A binder for the exposed β-sheet of small ribosomal subunit protein bS6 faces a mixed chemical problem. Aromatic and aliphatic side chains lie beside acidic and basic ones, so it has to cover greasy patches without stranding the nearby charges away from water.

The target sequence: MYIIRPDIDKAEYEQVTARYEQAIKENGGNVKEVDEWGTRPFAYEIDHYDKGYYVLMTFTLDTTKLPALEERFKLDERVLRHQVVRLEEQASVPSQAAAA

The starting design, an 87-residue minibinder: GPPLARTQKEAYDRLPPRVRAAVKARVKNLDDDAELQIAIYQVAKEFARSGEITISPPYEDEDGILAFTIYDKDGNEIVVVPLQPPL

Predicted starting complex, target first:
């Protein structure tokens, strides 16, 4: 997930999301979904902002490429916060439909 | 309906058993709120596609707190899950 500054326009939000989708692809990864929640309030101030533009991007990436991606987020002044969370992939969810 | 869960662990404990088991299989640490938040949301979306549950999109409550709601197959509210930015 990454959070973009609320004080940029819609065209620039699209540039930021496109930049990070391209970063994944350039490093041999695969973007599965880009879930844009839009501008949302924070429970607490973050870098003196009370809101930010939330993007939940789901992707595959070789773990050896992850430090470079995190460095790009860290250096991007438009990104307030970022976190990469690795989830284990499981097939258990669809199997309940077969029981019906 | 049910009150907003105060933590991701509280939300996790209120999940239907099959949903909770799927979330547990996706995370390394149930005490990591950031990991657990993402796992709950993604697993809830997967179960919603199968029709066992439904979910709301993210919304702000009366106090401006970002959340989403999980409903059972009959439309009853199961849990209201907070959504927080990464630290």
């Amino acid at each position: 997930m990454y959070i973009i500054r609320p004080d940029i326009d819609k065209a620039e939000y699209e540039q930021v999301t496109a930049r990070y989708e391209q970063a994944i692809k350039e490093n041999g990864g695969n973007v599965k979904e880009v879930d844009e929640w839009g501008t949302r309030p924070f429970a607490y101030e973050i870098d003196h902002y009370d809101k930010g533009y939330y993007v939940l991007m789901t992707f595959t990436l070789d773990t050896t490429k992850l430090p470079a991606l995190e460095e790009r987020f860290k250096l991007d002044e438009r990104v307030l916060r970022h976190q990469v969370v690795r989830l284990e992939e499981q097939a258990s969810v669809p199997s309940q439909a077969a029981a019906a | 309906g049910p009150p907003l869960a105060r933590t991701q662990k509280e939300a996790y404990d209120r999940l239907p058993p099959r949903v909770r088991a799927a979330v547990k299989a996706r995370v390394k640490n149930l005490d990591d709120d950031a990991e657990l938040q993402i796992a709950i949301y993604q697993v809830a979306k997967e179960f919603a596609r199968s029709g066992e549950i439904t979910i709301s999109p993210p919304y702000e409550d009366e106090d401006g707190i970002l959340a989403f709601t999980i409903y059972d197959k009959d439309g009853n509210e199961i849990v209201v899950v907070p959504l927080q930015p990464p630290l």

All structures and binding effects here are computed, not measured in a laboratory. Each variant mutates the current lead, meaning the best binder so far.

A34L+L83Y enlarges two binder residues: A34 in helix 3, which grazes target Q83 and V85, and loop residue L83, which rests on target W37. The variant is predicted to lose a great deal of affinity, and the starting design stays. No reliable bound structure emerges. Crowding is plausible, but either mutation could be responsible.

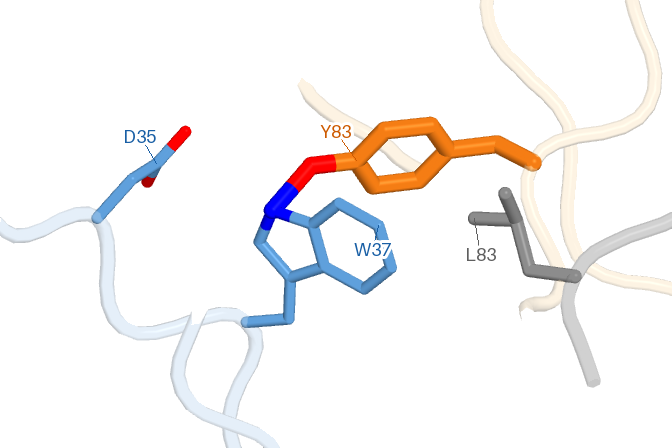
L83Y near target D35 and W37, with the old side chain in gray, the new one in orange and target residues in blue. In every panel, a dashed line is a polar contact in that particular model; the text goes by what most predictions agree on, which may be fewer bonds.

E35A trims a helix 3 glutamate that lies against target V85. With this mutation, the binder is expected to bind better, and it becomes the current lead. The alanine only brushes target V85, R86 and L87, while binder I38 gains contact with target L56. Removing a carboxylate from beside a valine may spare the cost of stripping away its water.

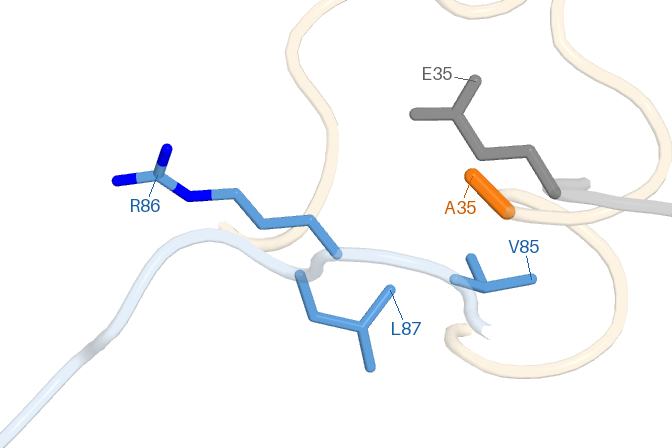
E35A beside target V85, R86 and L87.

L87Q changes the binder's C-terminal leucine, which lightly touches target Y44 and R81. Predicted affinity stands above that of the current lead, so L87Q is carried forward too. The glutamine keeps only a faint contact with R81. A polar side chain probably suits a position where leucine finds little to bury itself against.

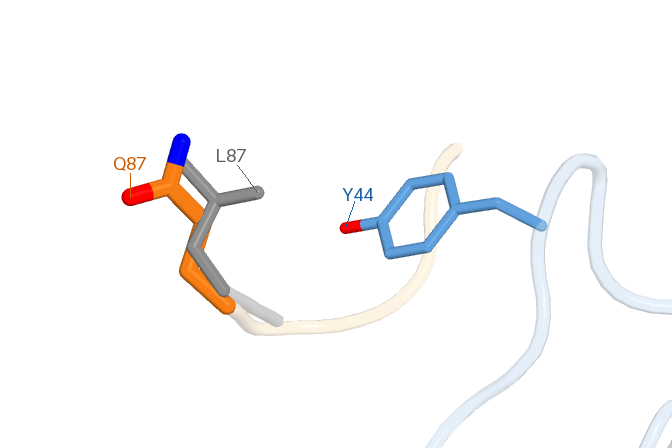
L87Q with target Y44.

K45Y+L83V replaces the helix 3 lysine that forms salt bridges with target E33 and D35, and shortens the leucine on target W37. Computed affinity drops sharply, and the complex cannot be modelled with confidence. Tyrosine has no positive charge to offer the acidic pair, a likely cause, although the shorter valine could also contribute.

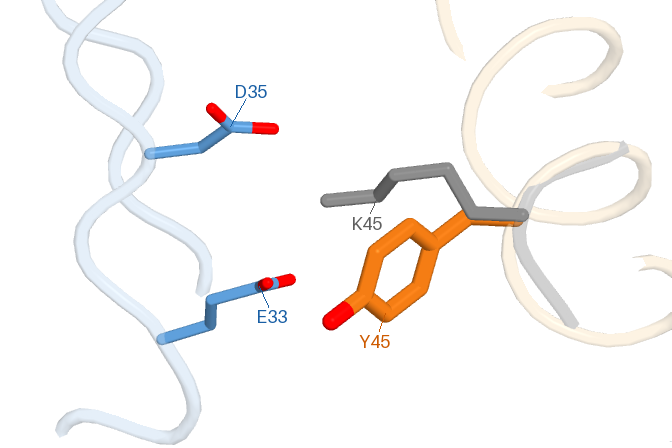
K45Y laid onto the earlier design's pose, beside target E33 and D35.

F47L+P58I alters a helix 3 phenylalanine touching target V93 and a loop proline that sits on target W37 and makes a backbone hydrogen bond to target R40. The pair seems binding-neutral in the prediction and is not kept. Binder I58 preserves both interactions and also packs against R40, while binder L47 has no steady partner and binder L66 loses W37. Gains and losses may cancel.

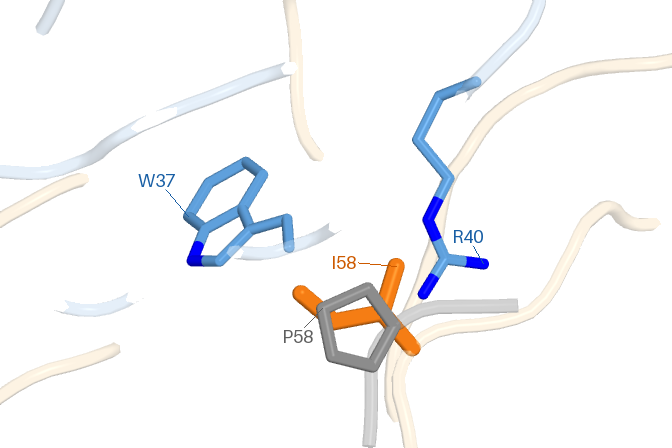
P58I with target W37 and R40.

A34I puts a branched side chain in place of the alanine that skims target Q83 and V85. This variant is predicted to lose affinity relative to the current lead. Isoleucine does pack against both, and binder R18 gains target A97, but binder L66 and P85 lose target Y54 and I46, respectively. Extra bulk here may shift the binder enough to loosen packing elsewhere.

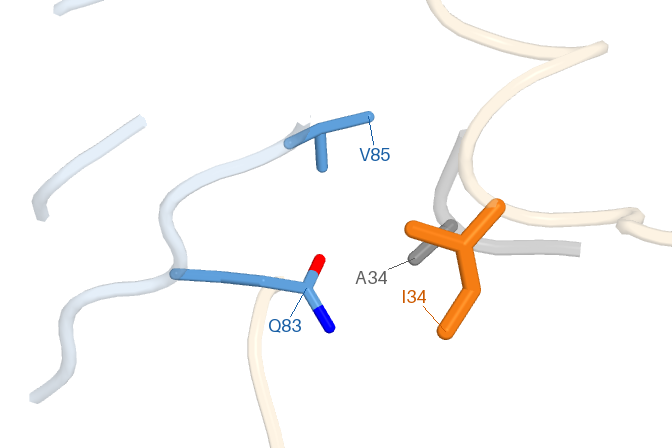
A34I beside target Q83 and V85.

E52D shortens a binder loop glutamate that has no lasting contact with the target. The modelled binder binds about equally well, and the current lead stays. Aspartate finds no partner either, as one might expect when the same charge remains outside the interface.

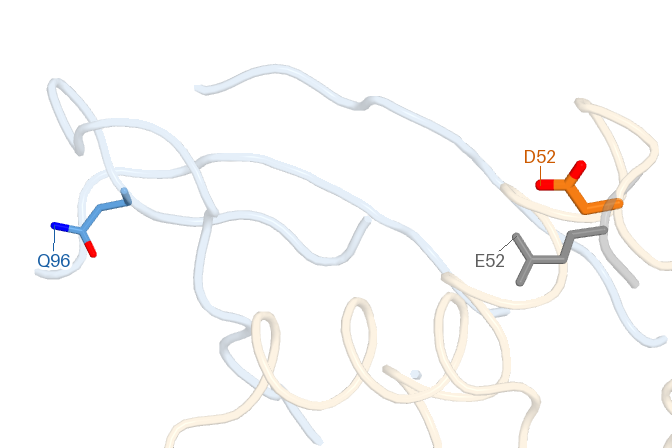
E52D with target Q96.

E46L makes a hydrophobic residue of the helix 3 glutamate that leans on target V93. Predicted affinity is about level with the current lead, so the mutation is left behind. Leucine still meets V93, and binder F47 picks up target P94. Added nonpolar contact with this stretch of the target's tail appears to be worth little.

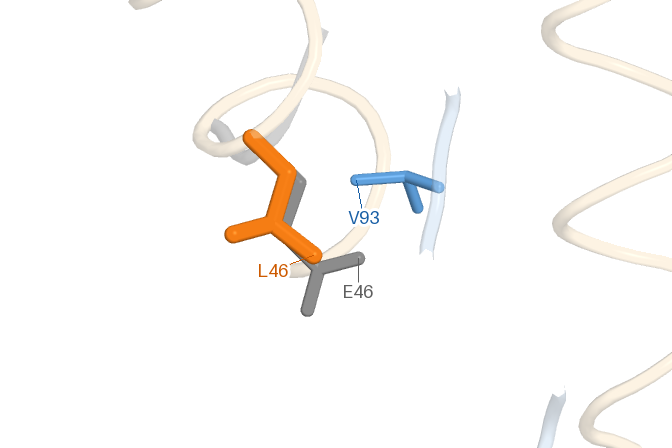
E46L beside target V93.

A34V+A35G changes neighboring helix 3 alanines, the first lightly touching target Q83 and V85, the second target V85 and L87. Computed affinity falls far below that of the current lead, with no dependable binding pose. Both β-branched valine and flexible glycine favor helices less than alanine does, so the pair may unsettle this part of helix 3.

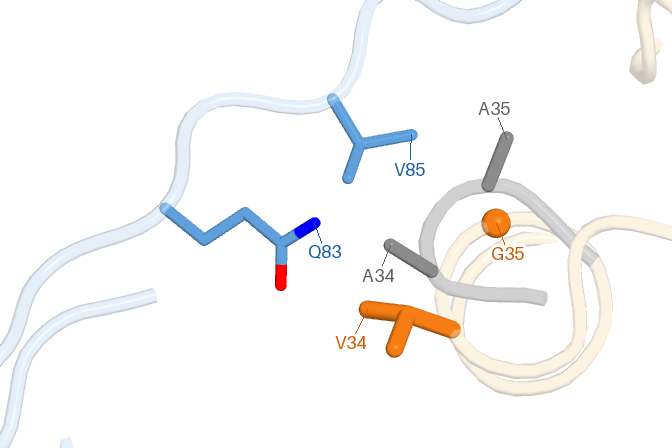
A34V+A35G near target Q83 and V85.

K45Y+F47V exchanges the lysine paired with target E33 and D35, along with the phenylalanine on target V93. In the prediction, this seems to hurt binding badly, and the binder again has no trustworthy placement. K45Y is not tested alone, but a similar collapse with two different partner mutations points to the lost salt bridges.

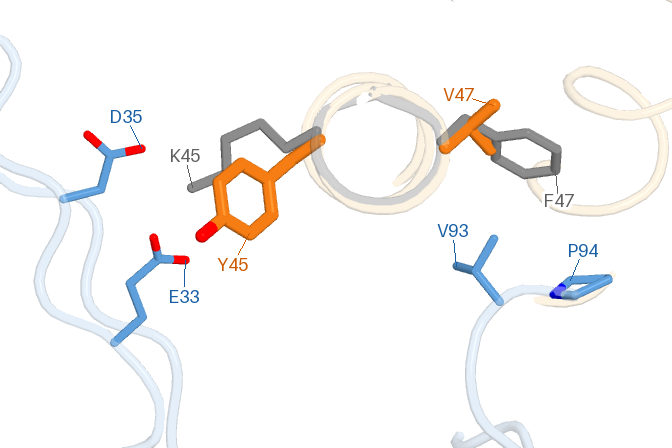
K45Y+F47V laid onto the earlier design's pose, with target E33, D35, V93 and P94.

E46D+E60A shortens two binder glutamates: E46, against target V93, and E60 in strand 1, which forms a salt bridge with target R40 and rests on target P41. The variant is predicted to gain affinity and becomes the current lead. Binder D46 has no steady contact, and A60 keeps P41 but gives up the salt bridge. Elsewhere, binder R26 gains packing against target L87 and a hydrogen bond to the backbone of target E88. An exposed salt bridge may barely repay its desolvation cost, though this pair alone cannot show which mutation helps.

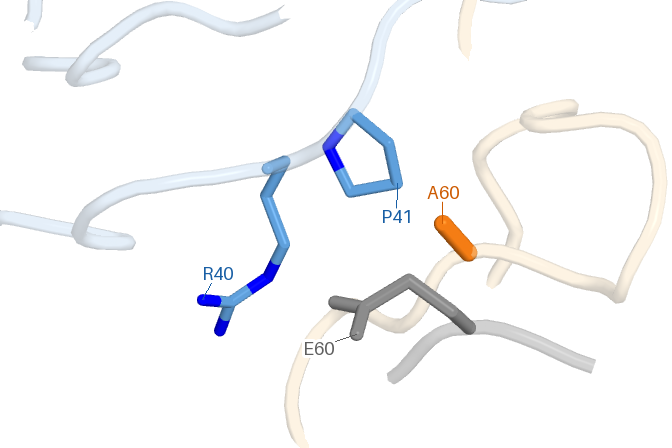
E60A with target R40 and P41.

D46E restores glutamate in place of that unpartnered helix 3 aspartate. The binder is expected to bind about as well, so the current lead keeps D46. The glutamate grazes target P94, and binder R26 loses its new contacts at no evident cost. Because A60 is still present, E60A looks like the main source of the preceding gain.

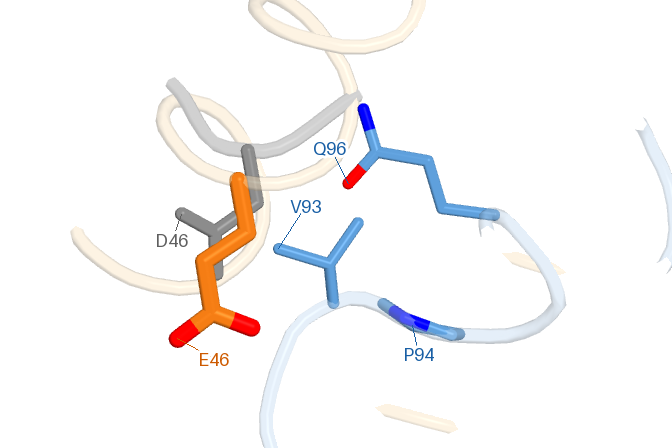
D46E near target V93, P94 and Q96.

A35M+Y59F lengthens the alanine that brushes target V85, R86 and L87, and removes the hydroxyl from a strand 1 tyrosine just touching target R40. Modelled affinity stands below that of the current lead. Methionine makes only the same light contacts, and binder F59 has no steady one. A long side chain without added packing may be a liability, but the two effects cannot be separated.

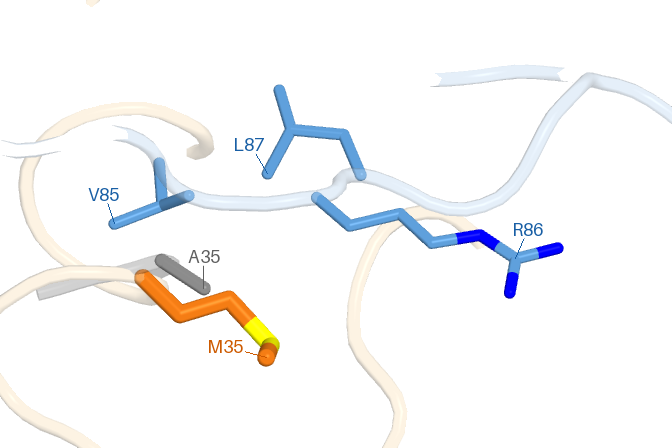
A35M beside target V85, R86 and L87.

A34P+D46E changes the alanine at the edge of target Q83 and V85, plus the aspartate with no regular partner. Predicted affinity is roughly maintained, and neither mutation is adopted. Binder P34, E46 and A25 pack against target Q83, V93 and Q90, respectively, while binder R26 again sheds its added contacts. Proline is compact and often tolerated near the start of a helix, which may explain why it fares differently from isoleucine.

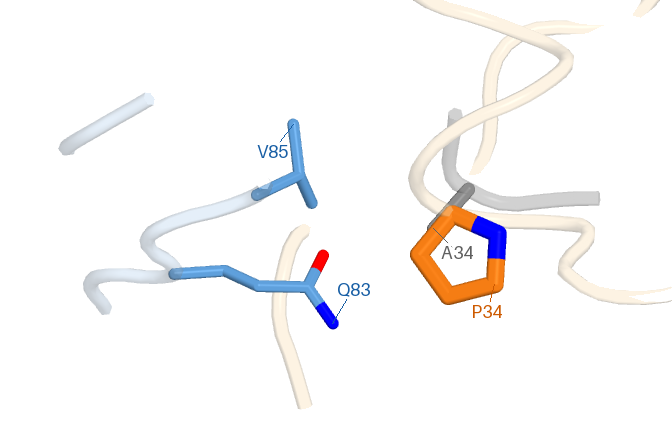
A34P with target Q83 and V85.

A34P+A60Q combines the same mutation near target Q83 and V85 with a longer replacement for the alanine on target P41. This pair seems to hurt predicted binding. The proline still meets Q83, and the glutamine keeps P41. Since A34P is tolerated alongside D46E, suspicion falls on the larger residue at binder position 60.

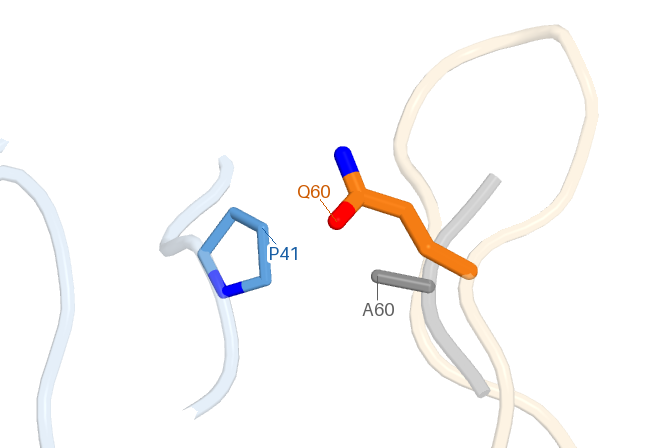
A60Q beside target P41.

R6K+S50A changes a loop arginine and a helix 3 serine in the binder, neither in steady contact with the target. The variant is predicted to keep about the same affinity, and the current lead stands. The lysine remains unengaged and the alanine just reaches target P94, suggesting that both positions are peripheral.

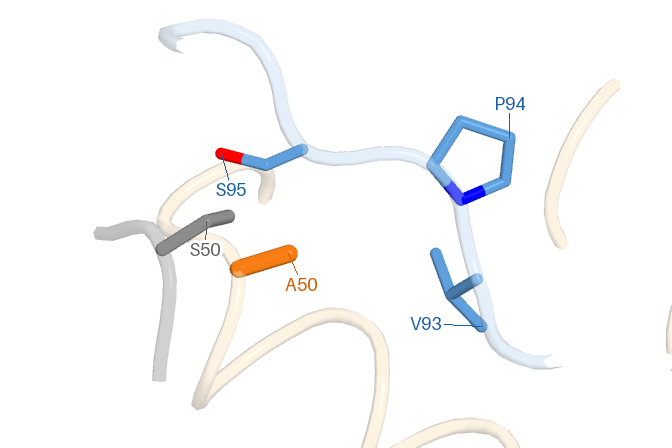
S50A near target V93, P94 and S95.

A60L enlarges the strand 1 alanine resting on target P41. With this mutation, the binder is expected to bind far worse than the current lead. Leucine still contacts P41, and binder A25 gains target Q90, so the contacts do not explain the loss. Taken with the glutamate and glutamine results, it suggests that position 60 favors small size over either polar or greasy bulk.

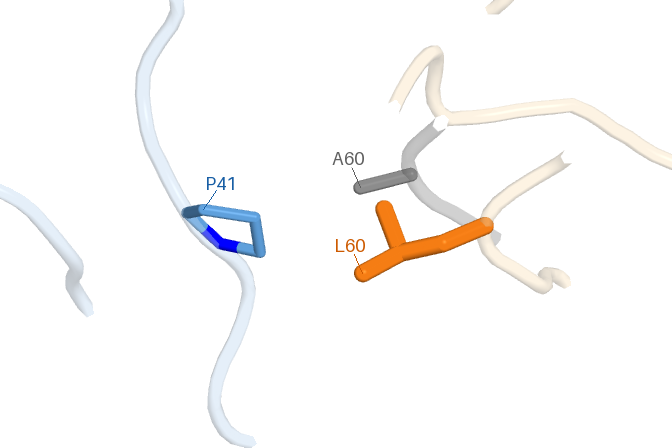
A60L beside target P41.

A22V+D61A alters the binder's helix 2 and strand 1 at residues with no persistent target contact. Computed affinity is about level with the current lead, and the pair is not kept. The valine grazes target V93, the alanine finds no partner, and binder R26 loses its added contacts with target L87 and E88, which again appear dispensable.

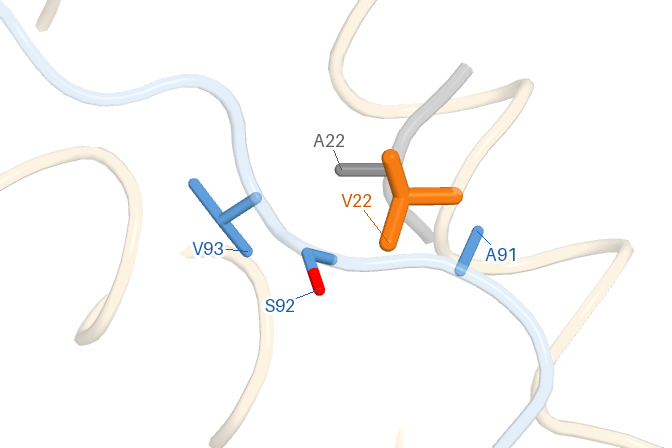
A22V near target A91, S92 and V93.

The best design overall is E35A+E46D+E60A+L87Q. It is predicted to bind far better than the starting design, with a confidently modelled interface.

Its sequence: GPPLARTQKEAYDRLPPRVRAAVKARVKNLDDDAALQIAIYQVAKDFARSGEITISPPYADEDGILAFTIYDKDGNEIVVVPLQPPQ

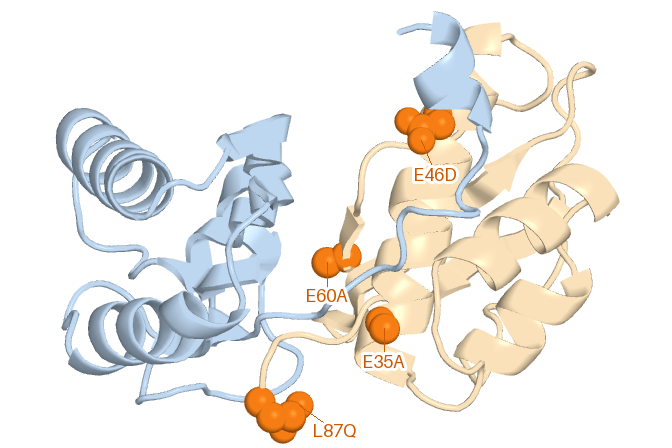
The whole final complex, with the target in pale blue, the binder in pale orange and side chains that differ from the start as orange spheres.

The predictions favor a binder that covers the sheet's hydrophobic patches and pairs with the polar groups around them. Binder Y41, P58, L66 and L83 gather around target W37, binder I38 covers target L56 and V85, and binder P85 and P86 lie on target Y54 and the patch around target M1 and I3. Binder Y41 and Q42 hydrogen-bond to target D35 and T58, while backbone hydrogen bonds tie binder R26, P58 and Q87 to target E88, R40 and R81. Many of these positions are never mutated, so their roles rest on the modelled structure alone.

Among the binder positions tested, the predictions favor a positive charge at 45 facing target E33 and D35, a compact residue at 34, alanine at 35 and 60, and polar glutamine at 87. Leucine is the safest choice at 83, although its replacements appear only in pairs. Extra contact with the target's tail near V93 earns little. The changes to avoid are removing the charge at 45, adding branched bulk at 34, enlarging 60 and, less certainly, putting glycine or a long side chain at 35.